The target is a DNA mismatch endonuclease (patch repair protein) from Actinomycetes.

Target sequence: MALLSNESWASSEHARATMRANRSRDTRPELLVRRELHRRGRRFRVNLRPLADDRRRTVDIAFTRLKLVVHIDGCFWHGCPDHFVPPKTNPEYWKQKIARNQQRDLDTDQRLRSAGWTVLRFWEHEAPMSVVEGVEAQIRRMETRITRR

Starting minibinder: QYYPNPDGLKGYSREDYESDLPQLESMLASISDKDSPEYKFILYFYRATMKFYREVLREERAR

Co-folded model of the target and the binder:
């Protein structure tokens, strides 16, 4: 994973242009996971807003027929124990910001589960093929339950 | 390689952004080396936070 490379931190017009371009979200491990699932013939929605009472909550990948949600969590945003490295200035702010993100994740997951969804979370640092295999295993477990009737 | 995807700052309430922005401004003001990677990272956060705050304000006015 390369989130804090010197090129990413280099200031200038180039760095600002790169940050603006990265808002497209198409160069991340999440995309690799989605592409492989698609190649395997899986059908899913991306960036779904499944909670009508809070339209701000999105899920990365949703298998709507199975009611399965998959999140690929960014290591910085979600406080990865191995890769979270905050700025040194105002460490209490960053600690609290990450805690708020984690609490929002817990609340989202609880709301999804209350609505009948199964929720999987993976870190962005996990190998995309390992993530795909984990998702496939969960799907197979859910499909086996459905077809045993 | 690159800064975290700014979409991780999306989806907060107006009040959350209004709490975040002054703290980010204070941090930026406290860092004398404006070429430092730390300053640039916090400036990135500030700009992204301001962007999403403006989006929330627009959505509230459209209701």

Every structure and effect here comes from computational prediction, and none has been confirmed by experiment.

The first candidate swaps E38→Q and Y44→K in the binder's second helix. E38 rests on target P87 and hydrogen-bonds to the K88 and T89 backbone and to T89 itself, while Y44 has no steady partner. The pair is predicted to bind far worse. K44 finds a salt bridge with target E124, but Q38 only grazes target V85, and binder F41 and I42 come off P87 as the pose shifts. Losing the hold on this target loop probably outweighs the new bridge.

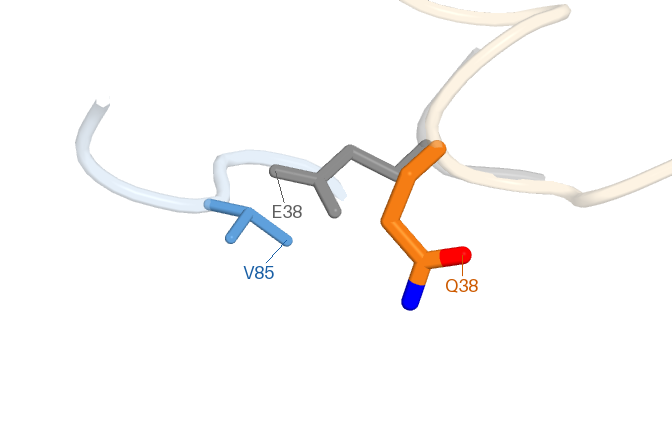
E38→Q near target V85, with the old binder overlaid on the new pose (old side chain gray, new one orange, target residues blue). In every panel, a dashed line is a polar contact in that particular model; the text follows the consensus of the predictions, so the two can differ.

Next come Q23→M, in the first helix against target Y93, and P37→Y, where the proline skims target W9. The prediction is essentially unchanged. M23 still lies on Y93 and Y37 finds no lasting contact, so that ring seems to accept either a polar or a greasy neighbor. The starting design remains the parent sequence, the one new swaps are made on.

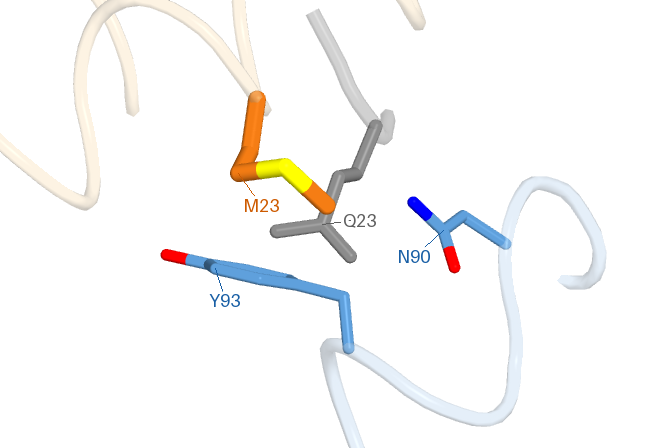
Q23→M with target N90 and Y93.

Q1→M and S13→P alter the binder's opening loop, where Q1 is free and S13 brushes target R56. This is predicted to be neutral. M1 stays free, and P13 only skims target R56 and R104. The salt bridge from binder D16 to target R100 disappears, perhaps offset by binder F41 reaching target W94.

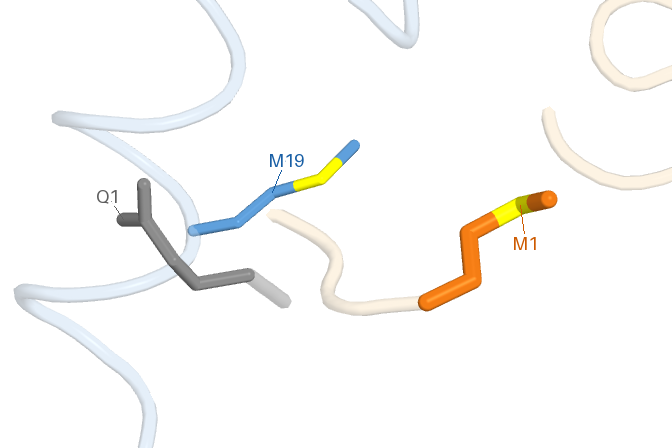
Q1→M and target M19, with the old binder overlaid on the new pose.

In the same loop, N5→H and Y12→L replace two contacting residues. N5 touches target R28 and bonds to W77 through its backbone; Y12 lies against target K97 and R104 and hydrogen-bonds to N101. The candidate comes out level in the prediction. H5 keeps its contacts and adds a hydrogen bond to R28, whereas L12 hardly reaches the target. A gain and a loss may be cancelling.

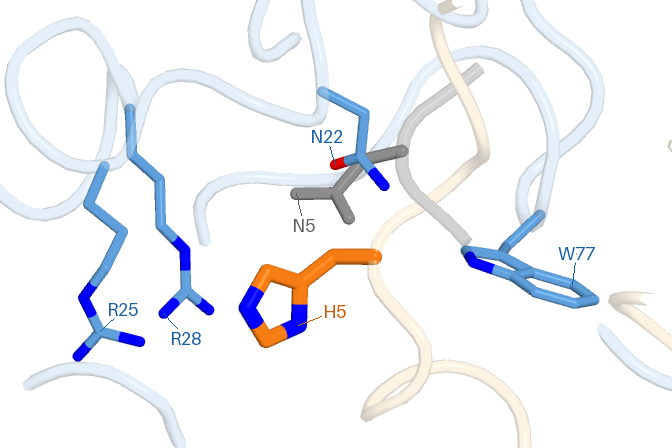
N5→H among target N22, R25, R28 and W77.

Y12→W changes that tyrosine again, together with R47→H at a position with no steady contact. This one is predicted to bind better. W12 spreads over target R100, N101 and R104, and in the shifted pose binder D7 hydrogen-bonds to target H78 and the G74 backbone. A broad indole suits long arginine side chains, making it the likelier contributor, though it is not tested alone and H47, still free, could act through the fold. Both swaps enter the parent sequence.

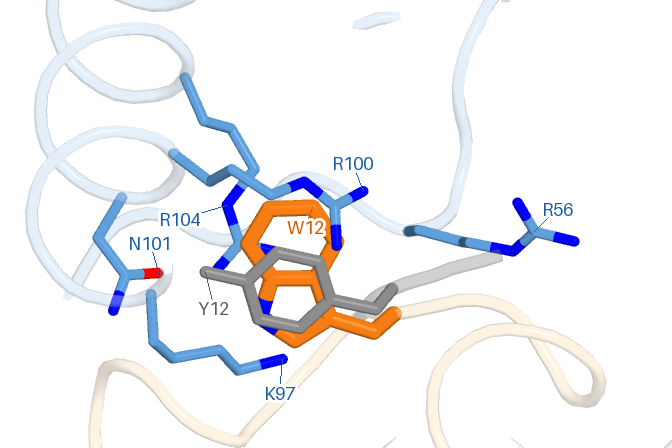
Y12→W with target R56, K97, R100, N101 and R104.

L9→I and G11→W follow. L9 sits on target W77, and the G11 backbone bonds to target R104. By the model, the result is less likely to bind. I9 keeps W77, and W11 keeps its backbone bond while reaching target R56 and T58, but binder D7 and K10 lose their hydrogen bonds. A branched residue or the loss of a flexible glycine may distort the loop.

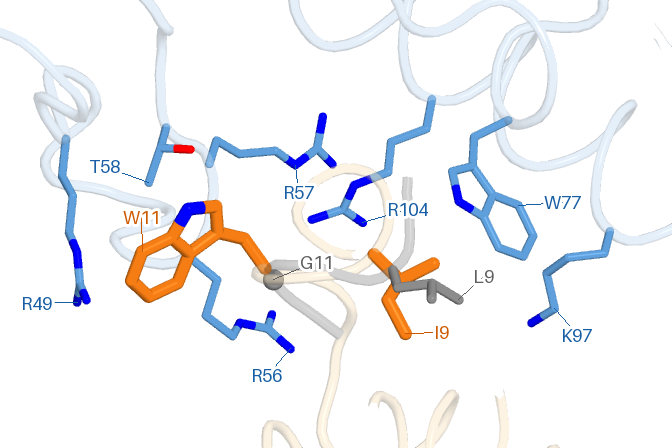
G11→W and L9→I with target R49, R56, R57, T58, W77, K97 and R104.

I31→E, at a residue just brushing target T89, is paired with E38→Q on the target's P87–T89 loop. The candidate comes out behind in the prediction. E31 gains a hydrogen bond to T89, and Q38 keeps most of the glutamate's contacts but loses the T89 backbone. Binder D7 also lets go. A neutral amide may accept backbone hydrogen bonds less well than a carboxylate.

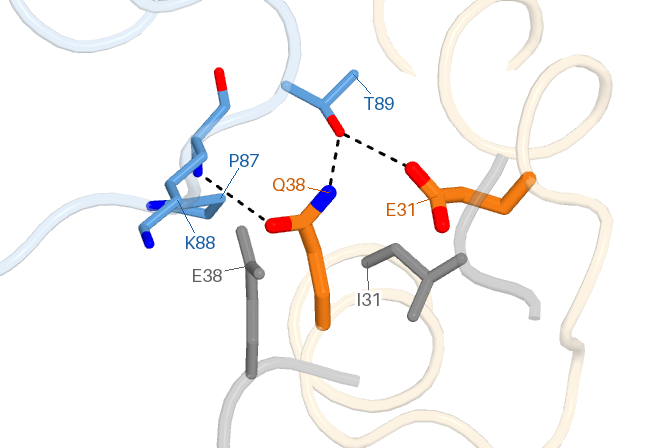
E38→Q and I31→E beside target P87, K88 and T89.

Y39→D and E59→Y both fall in the second helix, where Y39 has no steady contact and E59 forms a salt bridge with target R49. They are predicted to be strongly deleterious. D39 stays unengaged, Y59 only grazes R49, and the binder's opening loop rearranges. The missing charge pair is a plausible cause, though aspartate, a poor helix former, could also hurt.

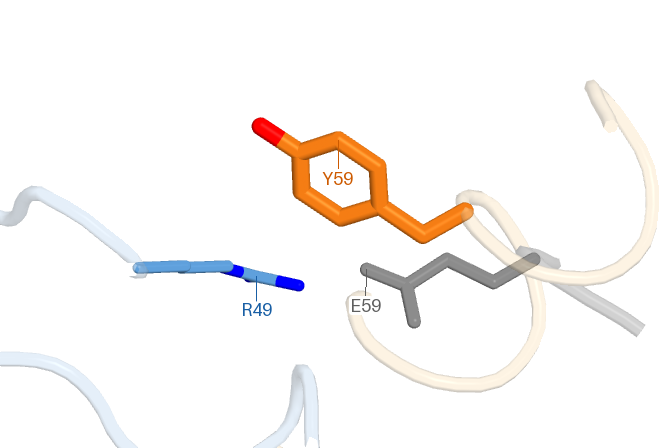
E59→Y next to target R49.

D20→E lengthens an acid that packs and hydrogen-bonds with target Y93 and pairs with K97; I31→R changes the residue skimming target T89. The model puts this candidate far behind. E20 keeps its polar contacts and adds a bridge to target R100, yet stops packing on Y93, while binder L24 leaves target W94. R31 makes only glancing contact. The longer acid may displace the helix, or arginine may suit this basic surface poorly.

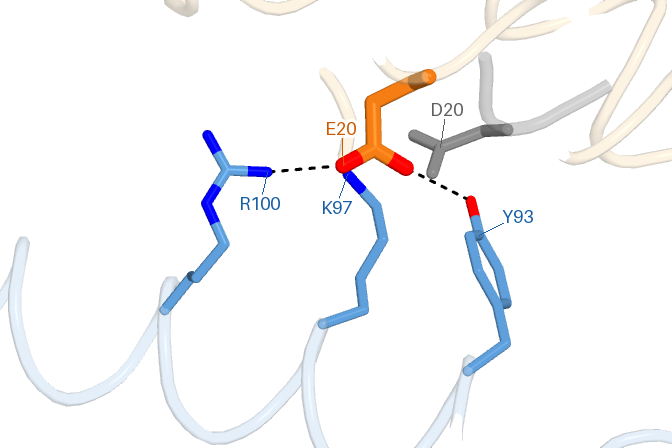
D20→E with target Y93, K97 and R100.

L21→D changes a residue without a steady partner, and E38→D shortens the acid holding the target's P87–T89 loop. Predicted binding is worse. D21 remains free and D38 preserves the loop bonds, so the local contacts don't explain the drop. Binder D7 and K10 lose hydrogen bonds farther away, possibly because a shorter side chain pulls the whole binder over.

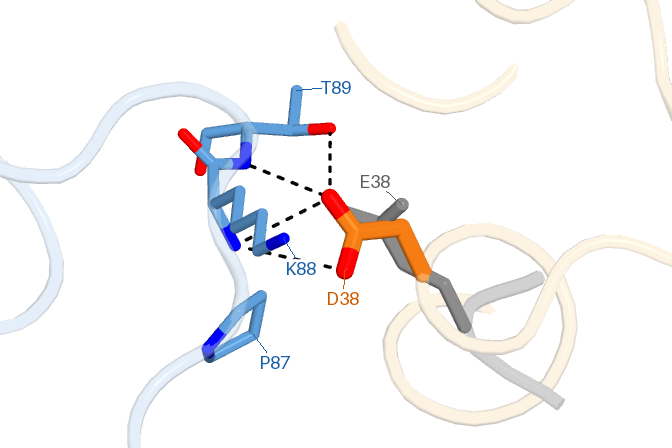
E38→D against target P87, K88 and T89.

H47→Y and Y53→F involve two second-helix residues with no regular target contact. The model sees no real difference. Y47 just reaches target W9 and F53 stays free, suggesting that neither position contributes much directly.

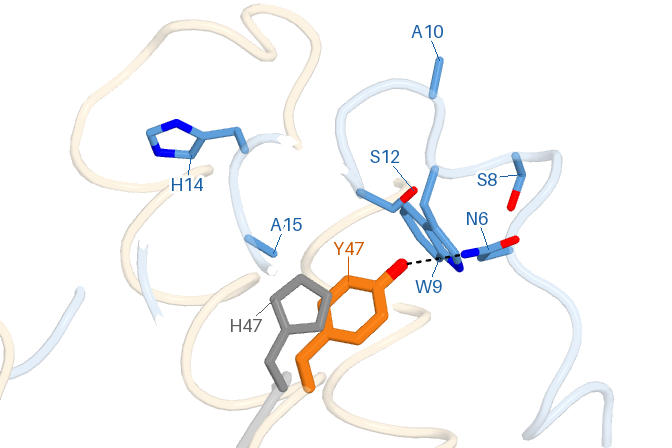
H47→Y near target N6, S8, W9, A10, S12, H14 and A15.

G8→E and D16→F replace a glycine whose backbone bonds to target N101 and an acid paired with target R100. This candidate is predicted to bind worse. E8 lies on target W77 and takes over the G74 and H78 bonds from binder D7, while F16 packs against target K97 and R100. The D16 bridge vanished earlier without a net penalty, so losing the glycine may matter more.

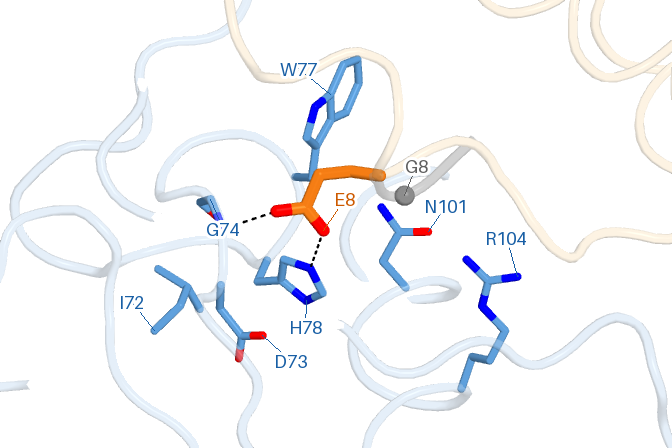
G8→E with target I72, D73, G74, W77, H78, N101 and R104.

E25→P and S30→D sit in the first helix, with E25 free and S30 lightly touching target T89. The pair is predicted to be deleterious. P25 grazes target L3, D30 has no partner, and binder D7 and K10 lose their hydrogen bonds. Proline lacks the backbone NH a helix needs, so it may disturb how this helix meets the target.

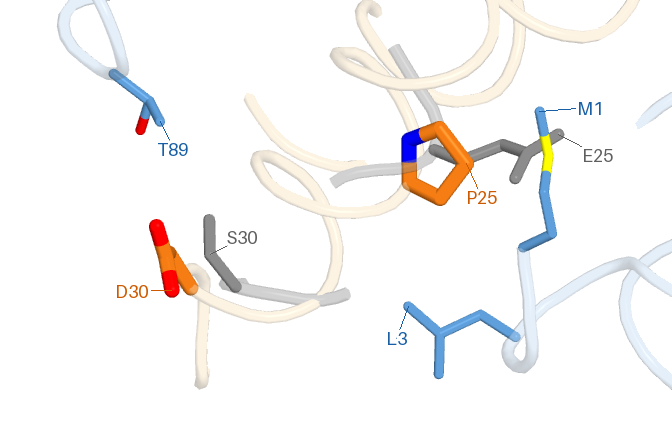
E25→P and S30→D with target M1, L3 and T89.

E25→D and Y39→K revisit two positions without steady contacts. The prediction barely moves. Neither new residue engages the target, and the pose holds. The earlier losses involving these sites therefore seem to reflect the particular replacement or its companion swap, not a need for the original side chain.

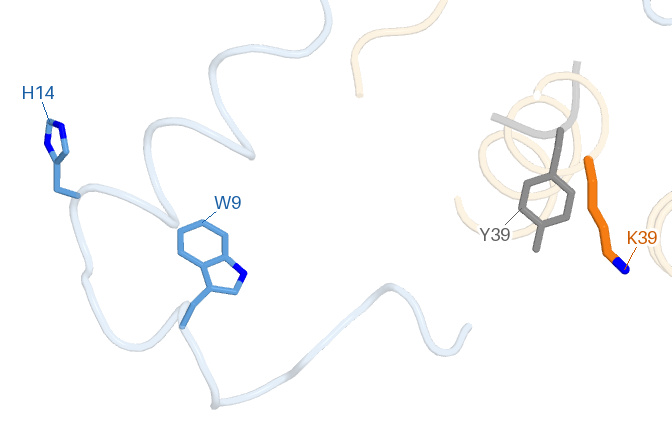
Y39→K near target W9 and H14.

L9→R and K10→Q change the leucine on target W77 and a lysine whose backbone bonds to target R104. The effect is predicted to be neutral. R9 forms salt bridges with target D60 and D73 and bonds to H78, while Q10 adds bonds to target N101 and D105. However, R9 gives up W77 and approaches the like-charged target R121, and binder D7 and G11 lose their bonds. The loop apparently trades one network for another of similar worth.

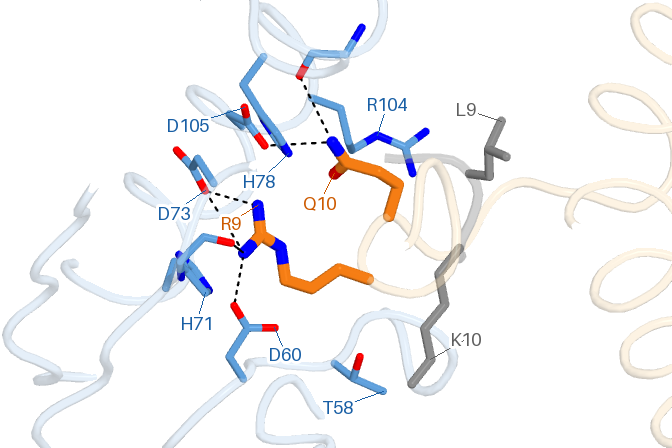
L9→R and K10→Q with target T58, D60, H71, I72, D73, H78, N101, R104 and D105, the old binder overlaid on the new pose.

D7→T and E38→F remove two acids. D7 bonds to target G74 and H78, close to the like-charged D73, and E38 holds the target's P87–T89 loop. The candidate is less likely to bind, by the model. T7 loses contact, and F38 lies on P87 and T89 without hydrogen bonds. Binder F41 and I42 leave P87, and F45 leaves target F76. Since the previous candidate did without the D7 bonds, position 38 is the stronger suspect.

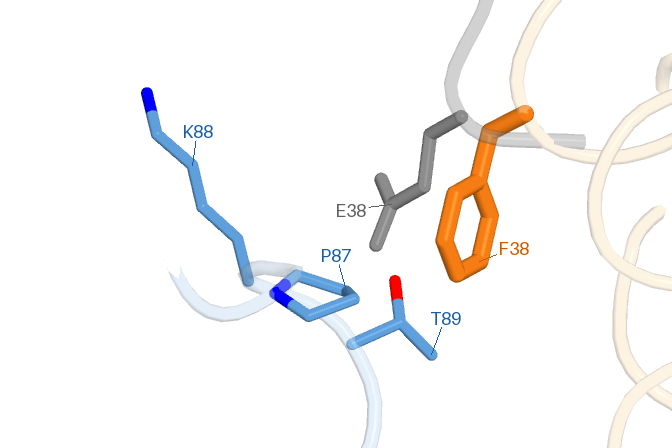
E38→F beside target P87, K88 and T89.

Q23→I and L24→Y alter neighbors that both rest on target Y93, with L24 also touching W94. This candidate comes out ahead in the prediction. I23 stays on Y93, and Y24 both packs and hydrogen-bonds with it, as binder D20 gives up its own bond to that ring. Binder W12 also gains target K97. The earlier methionine at 23 came with no change, which hints that the tyrosine helps, but the two swaps are not separated. Both are carried forward.

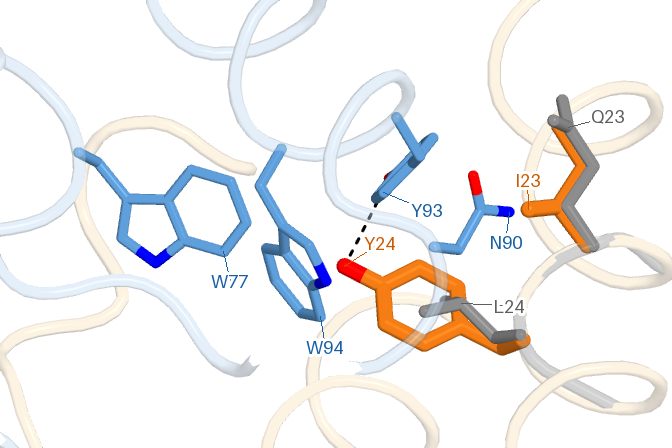
L24→Y and Q23→I with target W77, N90, Y93 and W94, the old binder overlaid on the new pose.

The best design overall thus combines Y12→W, Q23→I, L24→Y and R47→H. It has a confidently modelled interface and is predicted to bind far better than the start.

Final sequence: QYYPNPDGLKGWSREDYESDLPIYESMLASISDKDSPEYKFILYFYHATMKFYREVLREERAR

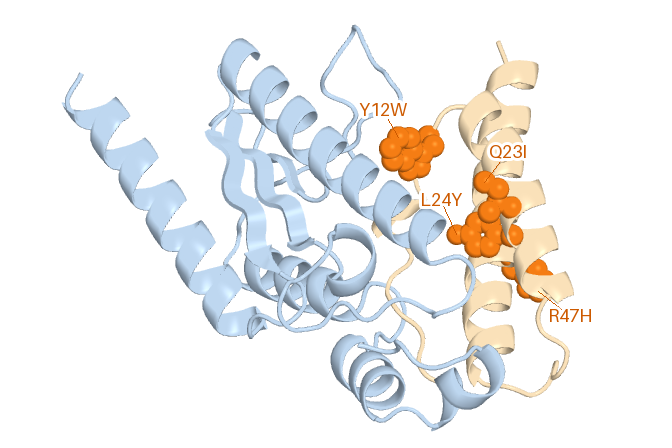
The whole final complex, target pale blue and binder pale orange, with side chains that differ from the start as orange spheres.

For this target, the predictions favor hydrophobic cover over F76, W77, P87, Y93 and W94, supplied by binder P4, L9, I23, M27, F41, I42 and F45, plus a tyrosine at 24 that can also hydrogen-bond to Y93. They favor a broad aromatic at binder position 12, against the target's K97, R100, N101 and R104, and glycines at 8 and 11 in a loop that bonds through its backbone.

Among the binder's acids, the predictions favor keeping E38 for the target's K88–T89 backbone, D20 for K97 and E59 for R49. Every candidate that changes one of these falls behind, although always alongside a second swap. The model also suggests avoiding proline inside the first helix, and not assuming that an extra salt bridge helps when it costs packing on the target's loop or aromatic rings.